Editing a minibinder against a Pseudobacteroides S-layer domain-containing protein

Target, an S-layer domain-containing protein from Pseudobacteroides, or possibly one domain of it: MKSKIRSRLLNLVIAVSLISIPSNYSLAENPSIDTAANNLVNLKIMQGYGDGDLRLQNKINRSEFVTLIVKMLGYDSDSDLDTYKLSFKDVSKTNWAYNYIKAAVKNKLAYGTNENKFNPANNITYAEALTVMVRALGYENSLKGQWPQNVIEKASELGIDNNIELEPNTQITRGEMALIIDNSISIETVD

Starting design, an 82-residue helical minibinder: MDEDLLTLVQNAQNPRIRKYLLRQAKRALRKQLGGDEPTIARLDALYDEIDRRRAAGETGEALERVIEEFAAVVNDVQKAAR

Modelled complex:
Amino acid sequence: MKSKIRSRLLNLVIAVSLISIPSNYSLAENPSIDTAANNLVNLKIMQGYGDGDLRLQNKINRSEFVTLIVKMLGYDSDSDLDTYKLSFKDVSKTNWAYNYIKAAVKNKLAYGTNENKFNPANNITYAEALTVMVRALGYENSLKGQWPQNVIEKASELGIDNNIELEPNTQITRGEMALIIDNSISIETVD
Amino acid sequence: MDEDLLTLVQNAQNPRIRKYLLRQAKRALRKQLGGDEPTIARLDALYDEIDRRRAAGETGEALERVIEEFAAVVNDVQKAAR
Repeated sequence: MKSKIRSRLLNLVIAVSLISIPSNYSLAENPSIDTAANNLVNLKIMQGYGDGDLRLQNKINRSEFVTLIVKMLGYDSDSDLDTYKLSFKDVSKTNWAYNYIKAAVKNKLAYGTNENKFNPANNITYAEALTVMVRALGYENSLKGQWPQNVIEKASELGIDNNIELEPNTQITRGEMALIIDNSISIETVD
Repeated sequence: MDEDLLTLVQNAQNPRIRKYLLRQAKRALRKQLGGDEPTIARLDALYDEIDRRRAAGETGEALERVIEEFAAVVNDVQKAAR
């Protein structure tokens, strides 16, 4: 398993290096939720359910959201993740998202509550999604002002919210989350 | 295996996605190398040279040689890891 991860990494670096001749690609991109989701499937960040449906209109919960962000950043394949201990009362080692939540917390993308809970089944709001994305890209230290307006303004500056207009407390869908991630994929990271 | 590589090559033809894929590959490689900064710096320099030569329109033997050197360094890293 770990040796297959190394082989995929090396193949990726070689393949990127071997692209020497531009192919036809359109300069005019107007990404839709469908296009964004397809990009994430091709990048193995997002996957469909058993019937192949992506359920783009379903609300997304915190476990699912951090899983996609962790996959986007590649943090789920870090070798030192096994030594990190997760102590949330509501996240057992048998939870399907246990290792993804562990990676998110270890990398300071998400935090628990004062009651030592993660709330993995809670739906995630737009403001919470933007907060995690701003952290994931490394811009948390540049935030100014009060939450949630500070992350909303930063997201606009970075282009994270392109083609998205939502109230901060709106619970987002899987499709809206796919667009947030796809908008963010080429944004320069800090760190 | 061959299908995974084909998918990577197809994704890498999009410059936006290529930039992302390279960033992820560099991060994972740094983790694998455990702070072997000379090797990381060599790989970065070789990639930058490939990119500059492609931007200058080179398609010949000189570019292929740099790409082969890059692949050789990557292969050596993989063998040294086991």

The site on the target combines nonpolar side chains (Leu43, Met72, Leu73, Tyr75, Ile185) with charged ones (Lys44, Asp78, Asp182, Glu188). The binder meets it mostly through helix 2, while helix 3 touches a separate stretch around target Ile19. All structures and binding outcomes here come from computation, not measurement. Each step is compared with the working design, the best so far.

Step 1 is Arg16→Leu/Lys19→Met, in helix 2. Arg16 forms a salt bridge and a backbone hydrogen bond with target Asp182 and rests on Ser186; Lys19 only grazes target Ser186 and Glu188. This form of the binder is predicted to grip the target less tightly, and is dropped. The model cannot place it reliably. Losing the salt bridge is a likely cause, though the two edits are not separated.

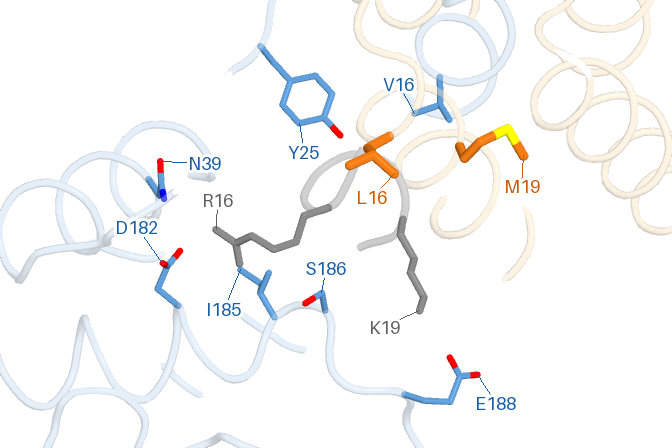
Arg16→Leu/Lys19→Met near target Asp182, Ser186 and Glu188, with old side chains gray, new ones orange and target residues blue. The close-ups each come from a single predicted structure, whose polar contacts are dashed; the text follows the consensus of the predictions, so the two can differ.

Step 2 is Gln32→Asn, in helix 2, where the glutamine just brushes target Leu9. If it is introduced, binding is expected to improve, so it joins the working design. Asn32 lies against target Ile5 and hydrogen-bonds to both the backbone and side chain of Ser79. The shorter amide may be better placed for this polar loop.

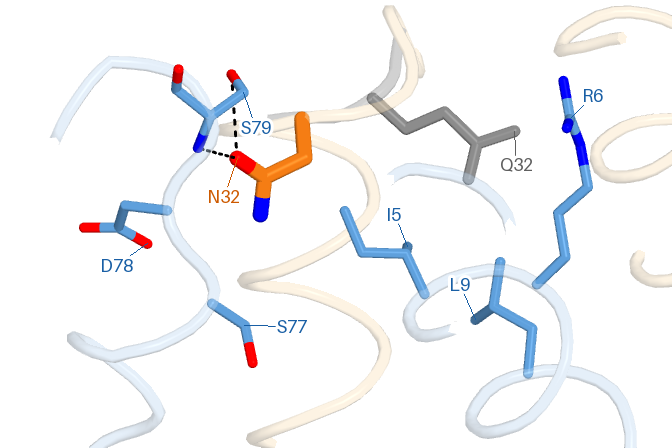
Gln32→Asn with target Ile5, Leu9 and Ser79.

Step 3 is Asn11→Leu/Lys19→His. Asn11, in helix 1, hydrogen-bonds to the backbone of target Asn42; Lys19 has no lasting contact. In this binder, the pair boosts predicted binding, and both edits are kept. Leu11 settles against target Asn42 and Leu43, while His19 stays free. Nonpolar packing plausibly outweighs the lost hydrogen bond, but a contribution from His19 cannot be excluded.

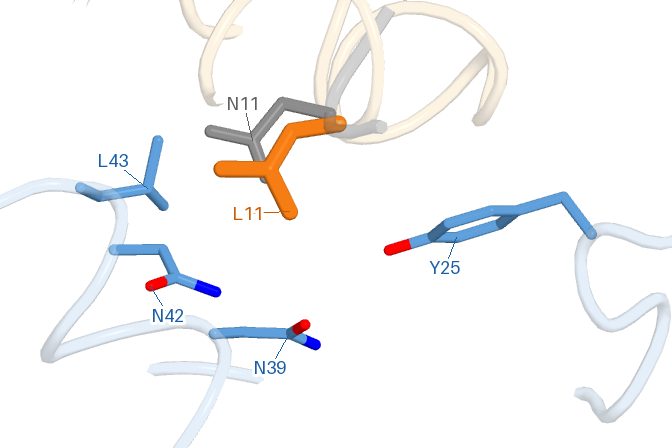
Asn11→Leu beside target Asn42 and Leu43.

Step 4 is Leu11→Gln/Arg54→Phe. Leu11 covers target Asn42 and Leu43, and Arg54, in helix 3, leans on target Ile19. With these edits, computed binding comes out far weaker than for the working design, and they are discarded. No dependable pose emerges. A polar side chain probably suits Leu43 poorly, though Phe54 may share the blame.

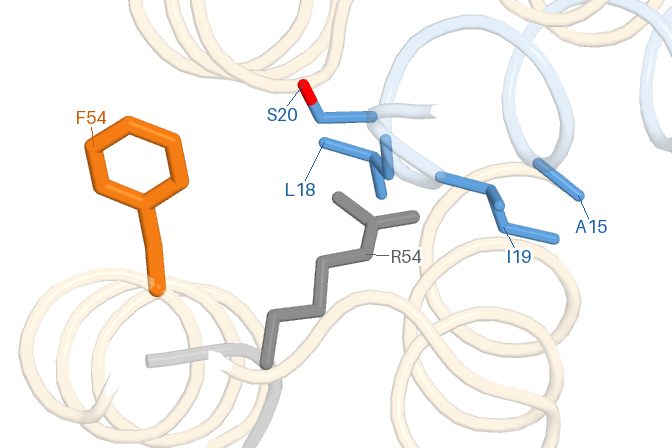
Arg54→Phe near target Leu18, Ile19 and Ser20.

Step 5 is Arg82→His, at the binder's C-terminus, which scarcely reaches target Arg6. The Arg82→His form is predicted to grip about as tightly, and Arg82 stays. His82 finds no regular partner, and binder Arg16 loses touch with target Ile185. The terminus seems to contribute little.

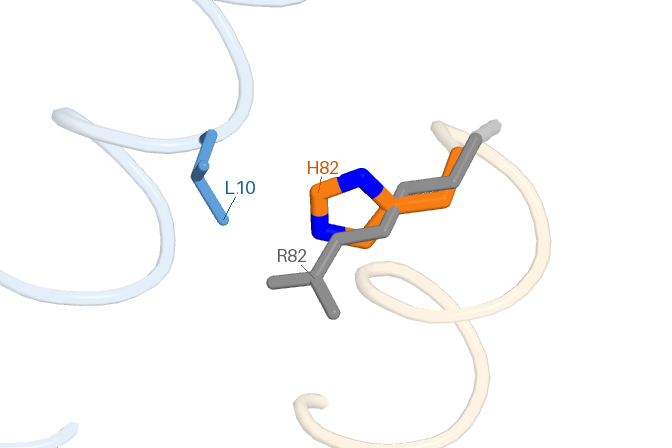
Arg82→His near target Leu10.

Step 6 is Ile17→Arg/Lys31→Glu, in helix 2. Ile17 lightly touches target Asn39, Leu43 and Ile185. Lys31 rests on target Asp78 and forms a salt bridge with Asp80, though it is also near Lys106. If the pair is introduced, binding is expected to weaken greatly, so it is rejected. The binder's placement becomes uncertain. Either edit could explain this: one brings a bulky charge to a largely nonpolar patch, and the other puts an acid beside two aspartates.

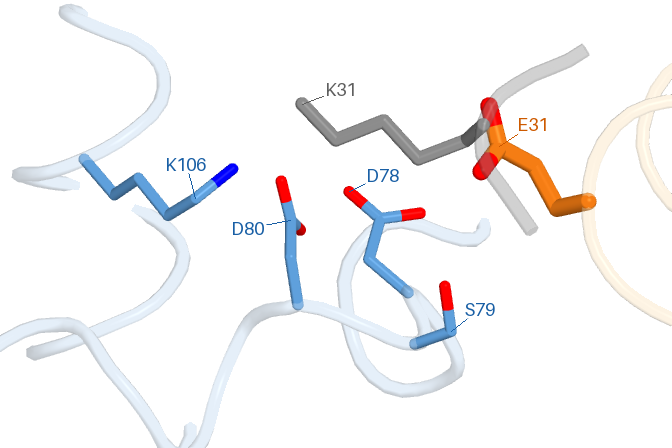
Lys31→Glu with target Asp78, Asp80 and Lys106.

Step 7 is Asn32→Gln/Arg54→Tyr. In the current model Asn32 only skims target Ser77 and Ser79, and Arg54 lies on target Ile19. In this binder, the pair reduces predicted binding and is not kept. The pose shifts: Tyr54 contacts target Ile19 and Ser20 and hydrogen-bonds to the Ile19 backbone, while Gln32 grazes Ile5 and Leu9. Further contacts appear toward the target's N-terminus without rescuing the design. Undoing step 2 may account for the loss, although Tyr54 is not tested alone.

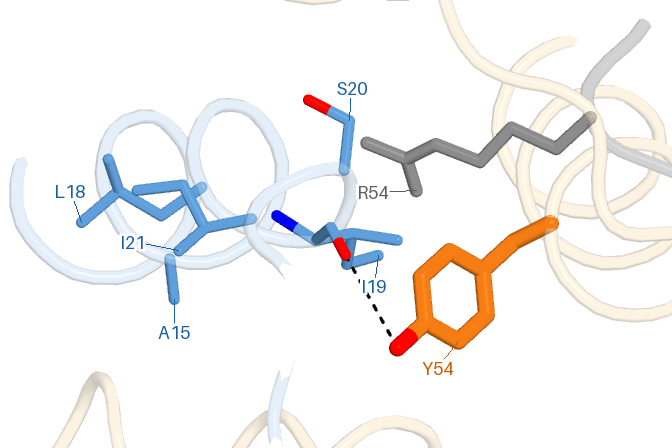
Arg54→Tyr against target Ile19 and Ser20.

Step 8 is Asn75→Asp, at a helix 4 position with no persistent target contact. With it, modelled binding comes out about equal to the working design, which is retained. Asp75 also makes no contact, so its charge probably lies too far away to matter. Binder Arg16 again slips off target Ile185 at no evident cost.

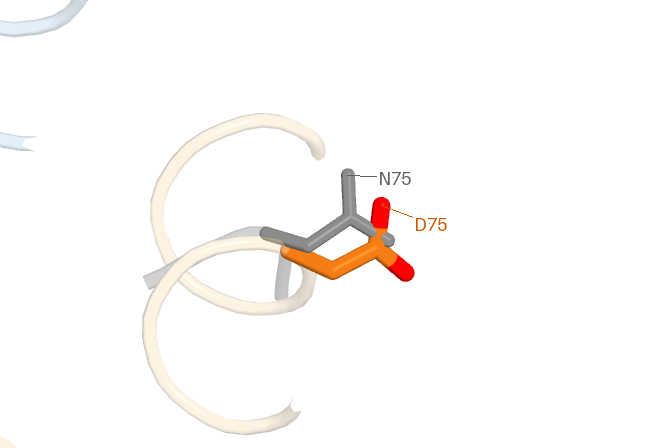
Asn75→Asp, with no target residue close enough to be drawn.

Step 9 is Asp4→Ile/Arg27→Phe. Asp4, in helix 1, forms a salt bridge with target Lys44. Arg27, in helix 2, forms another with target Asp78 and lies against Tyr75. This form is predicted to grip far less tightly and is set aside. No trustworthy complex results. Nonpolar replacements can make neither salt bridge, which probably explains the loss, but the share of each is unknown.

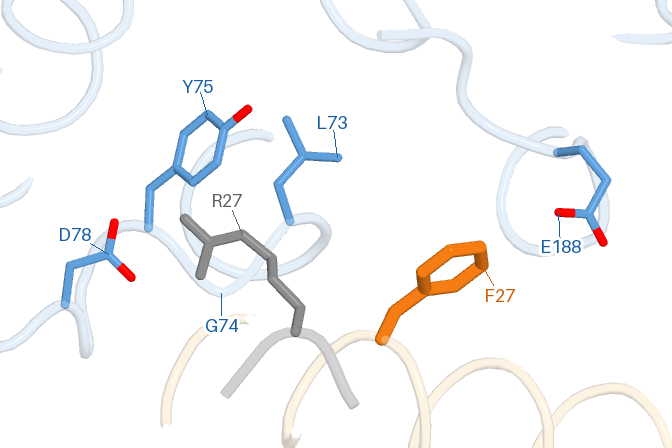
Arg27→Phe near target Gly74, Tyr75 and Asp78.

Step 10 is Arg16→Tyr/Tyr20→Met. Arg16 pairs with target Asp182 and touches Ile185 and Ser186. Tyr20, a helix turn along, nestles among target Leu43, Met72 and Ile185 and hydrogen-bonds to the Met72 backbone. If these edits are introduced, binding is expected to weaken sharply, so neither is adopted. The model settles on no convincing pose. As in step 1, position 16 loses its charge, and methionine also lacks the ring and hydroxyl that seem to suit position 20.

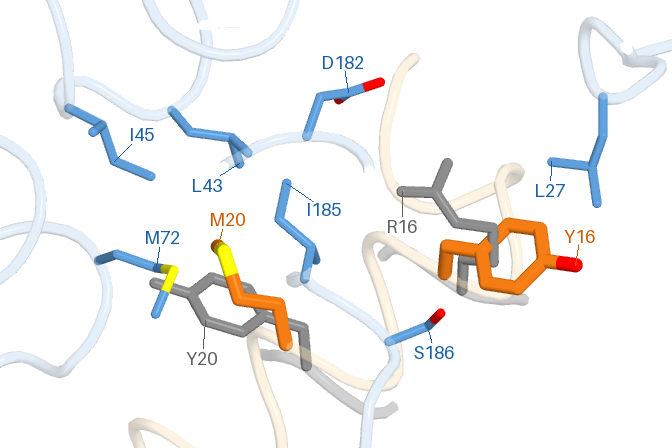
Arg16→Tyr/Tyr20→Met with target Leu43, Met72, Asp182 and Ile185.

Step 11 is Val9→Ile/Ile50→Leu, in helices 1 and 3, where neither residue holds a steady target contact. In this binder, the pair leaves predicted binding essentially unaltered and is not carried forward. Ile9 brushes target Ile14 and Leu18, and Leu50 meets Ile19. Binder Asn14 loses its contact with target Tyr25, and Arg23 its hydrogen bond to the Ile187 backbone. These small gains and losses may cancel.

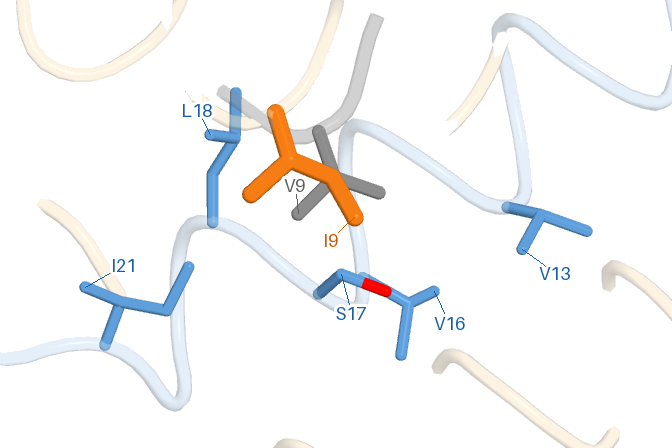
Val9→Ile near target Val13, Ser17 and Leu18.

Step 12 is Gln24→Pro, in the middle of helix 2, where the glutamine hydrogen-bonds to the backbone of target Met72 and Leu73. With it, computed binding comes out far weaker than for the working design, which stands. The binder has no well-defined position. Proline cannot donate those hydrogen bonds and probably distorts the main binding helix, so the result need not mean that glutamine itself is essential.

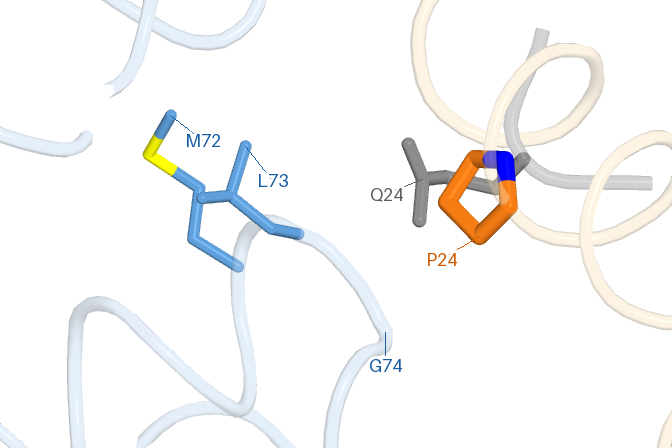
Gln24→Pro beside target Met72, Leu73 and Gly74.

Step 13 is Leu5→Val, in helix 1, where the leucine rests on target Leu10. The Leu5→Val form is predicted to grip roughly as tightly, and Leu5 is retained. Val5 touches target Ile14 instead, and binder Arg16 parts from target Ile185. One peripheral nonpolar contact appears to substitute for another.

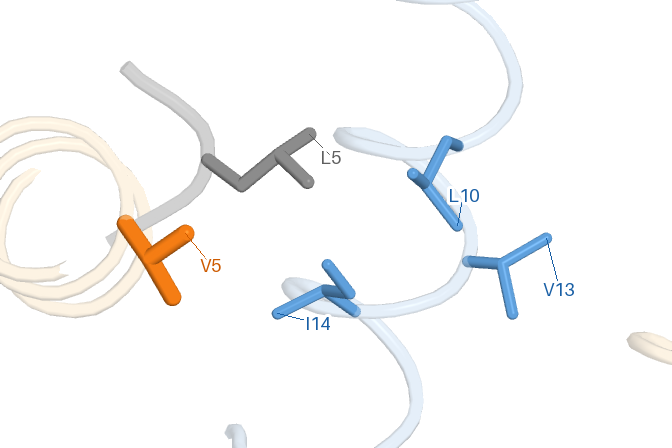
Leu5→Val with target Leu10, Val13 and Ile14.

Step 14 is Arg23→His/Ala28→Leu, in helix 2. Arg23 hydrogen-bonds to the backbone of target Ile185 and Ile187; Ala28 has no consistent contact. If the pair is introduced, binding is expected to improve greatly, and this becomes the working design. His23 holds no contact and Leu28 only grazes target Ser77, but the pose shifts. Binder Tyr20 gains packing against target Ile45, Leu21 meets Leu43, and Asn32 hydrogen-bonds to the Ser77 backbone, while Asn14 leaves target Tyr25. The gain probably comes from this reseating of helix 2 and cannot be assigned to either edit.

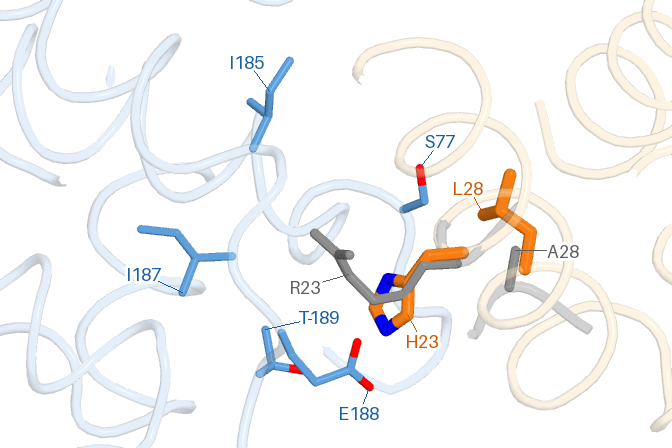
Arg23→His/Ala28→Leu with target Ser77, Ile185 and Ile187.

Step 15 is Asn14→Asp/Leu22→Phe, in the loop before helix 2 and in the helix itself. Neither residue has a stable target contact. In this binder, the pair greatly reduces predicted binding and is dropped. Asp14 rests on target Tyr25 and Phe22 stays free. The pose moves, with binder Leu5 and Arg18 gaining contacts toward the target's N-terminus while Leu21 loses target Leu43 and Arg16 loses Ile185. Poorer seating of helix 2 may be the cause, but the contacts do not explain what drives the shift.

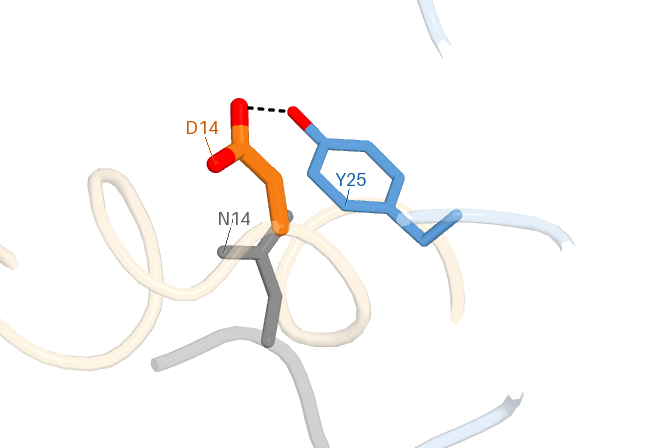
Asn14→Asp beside target Tyr25.

The best design overall comes from step 14 and carries Asn11→Leu/Lys19→His/Arg23→His/Ala28→Leu/Gln32→Asn. It is predicted to bind far better than the starting design, with a confidently modelled interface.

Final design: MDEDLLTLVQLAQNPRIRHYLLHQAKRLLRKNLGGDEPTIARLDALYDEIDRRRAAGETGEALERVIEEFAAVVNDVQKAAR

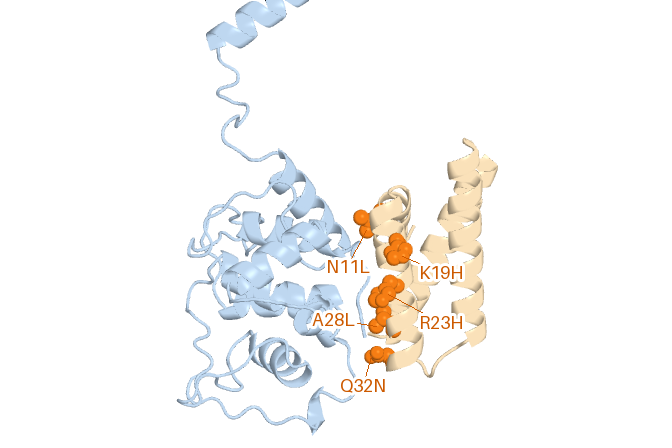
The final complex, with the target pale blue, the binder pale orange and side chains that differ from the start as orange spheres.

For this target, the predictions favor a nonpolar core flanked by matched charges. Binder Leu11, Tyr20 and Leu21 gather around target Leu43, with Ile17 nearby against target Asn39. Tyr20 also reaches target Ile45 and Ile185 and hydrogen-bonds to the Met72 backbone, which suggests keeping an aromatic hydrogen-bond donor there. Around this core, the favored design has arginine at 16 for target Asp182, arginine at 27 for Tyr75 and Asp78, and an acid at 4 for Lys44. A short amide suits position 32, near target Ser77 and Ser79. His23 and Leu28 are supported as a pair, and most other preferences also rest on paired edits.

The predictions argue against removing those salt bridges, putting polar or charged residues at 11 or 17, placing an acid at 31 and introducing proline into helix 2. Asp14 with Phe22 is also disfavored, so a position without contacts is not always free to change. The edits tried at 5, 9, 50, 75 and 82 make little difference, and extra contacts with the target's N-terminal stretch do not reliably improve predicted binding.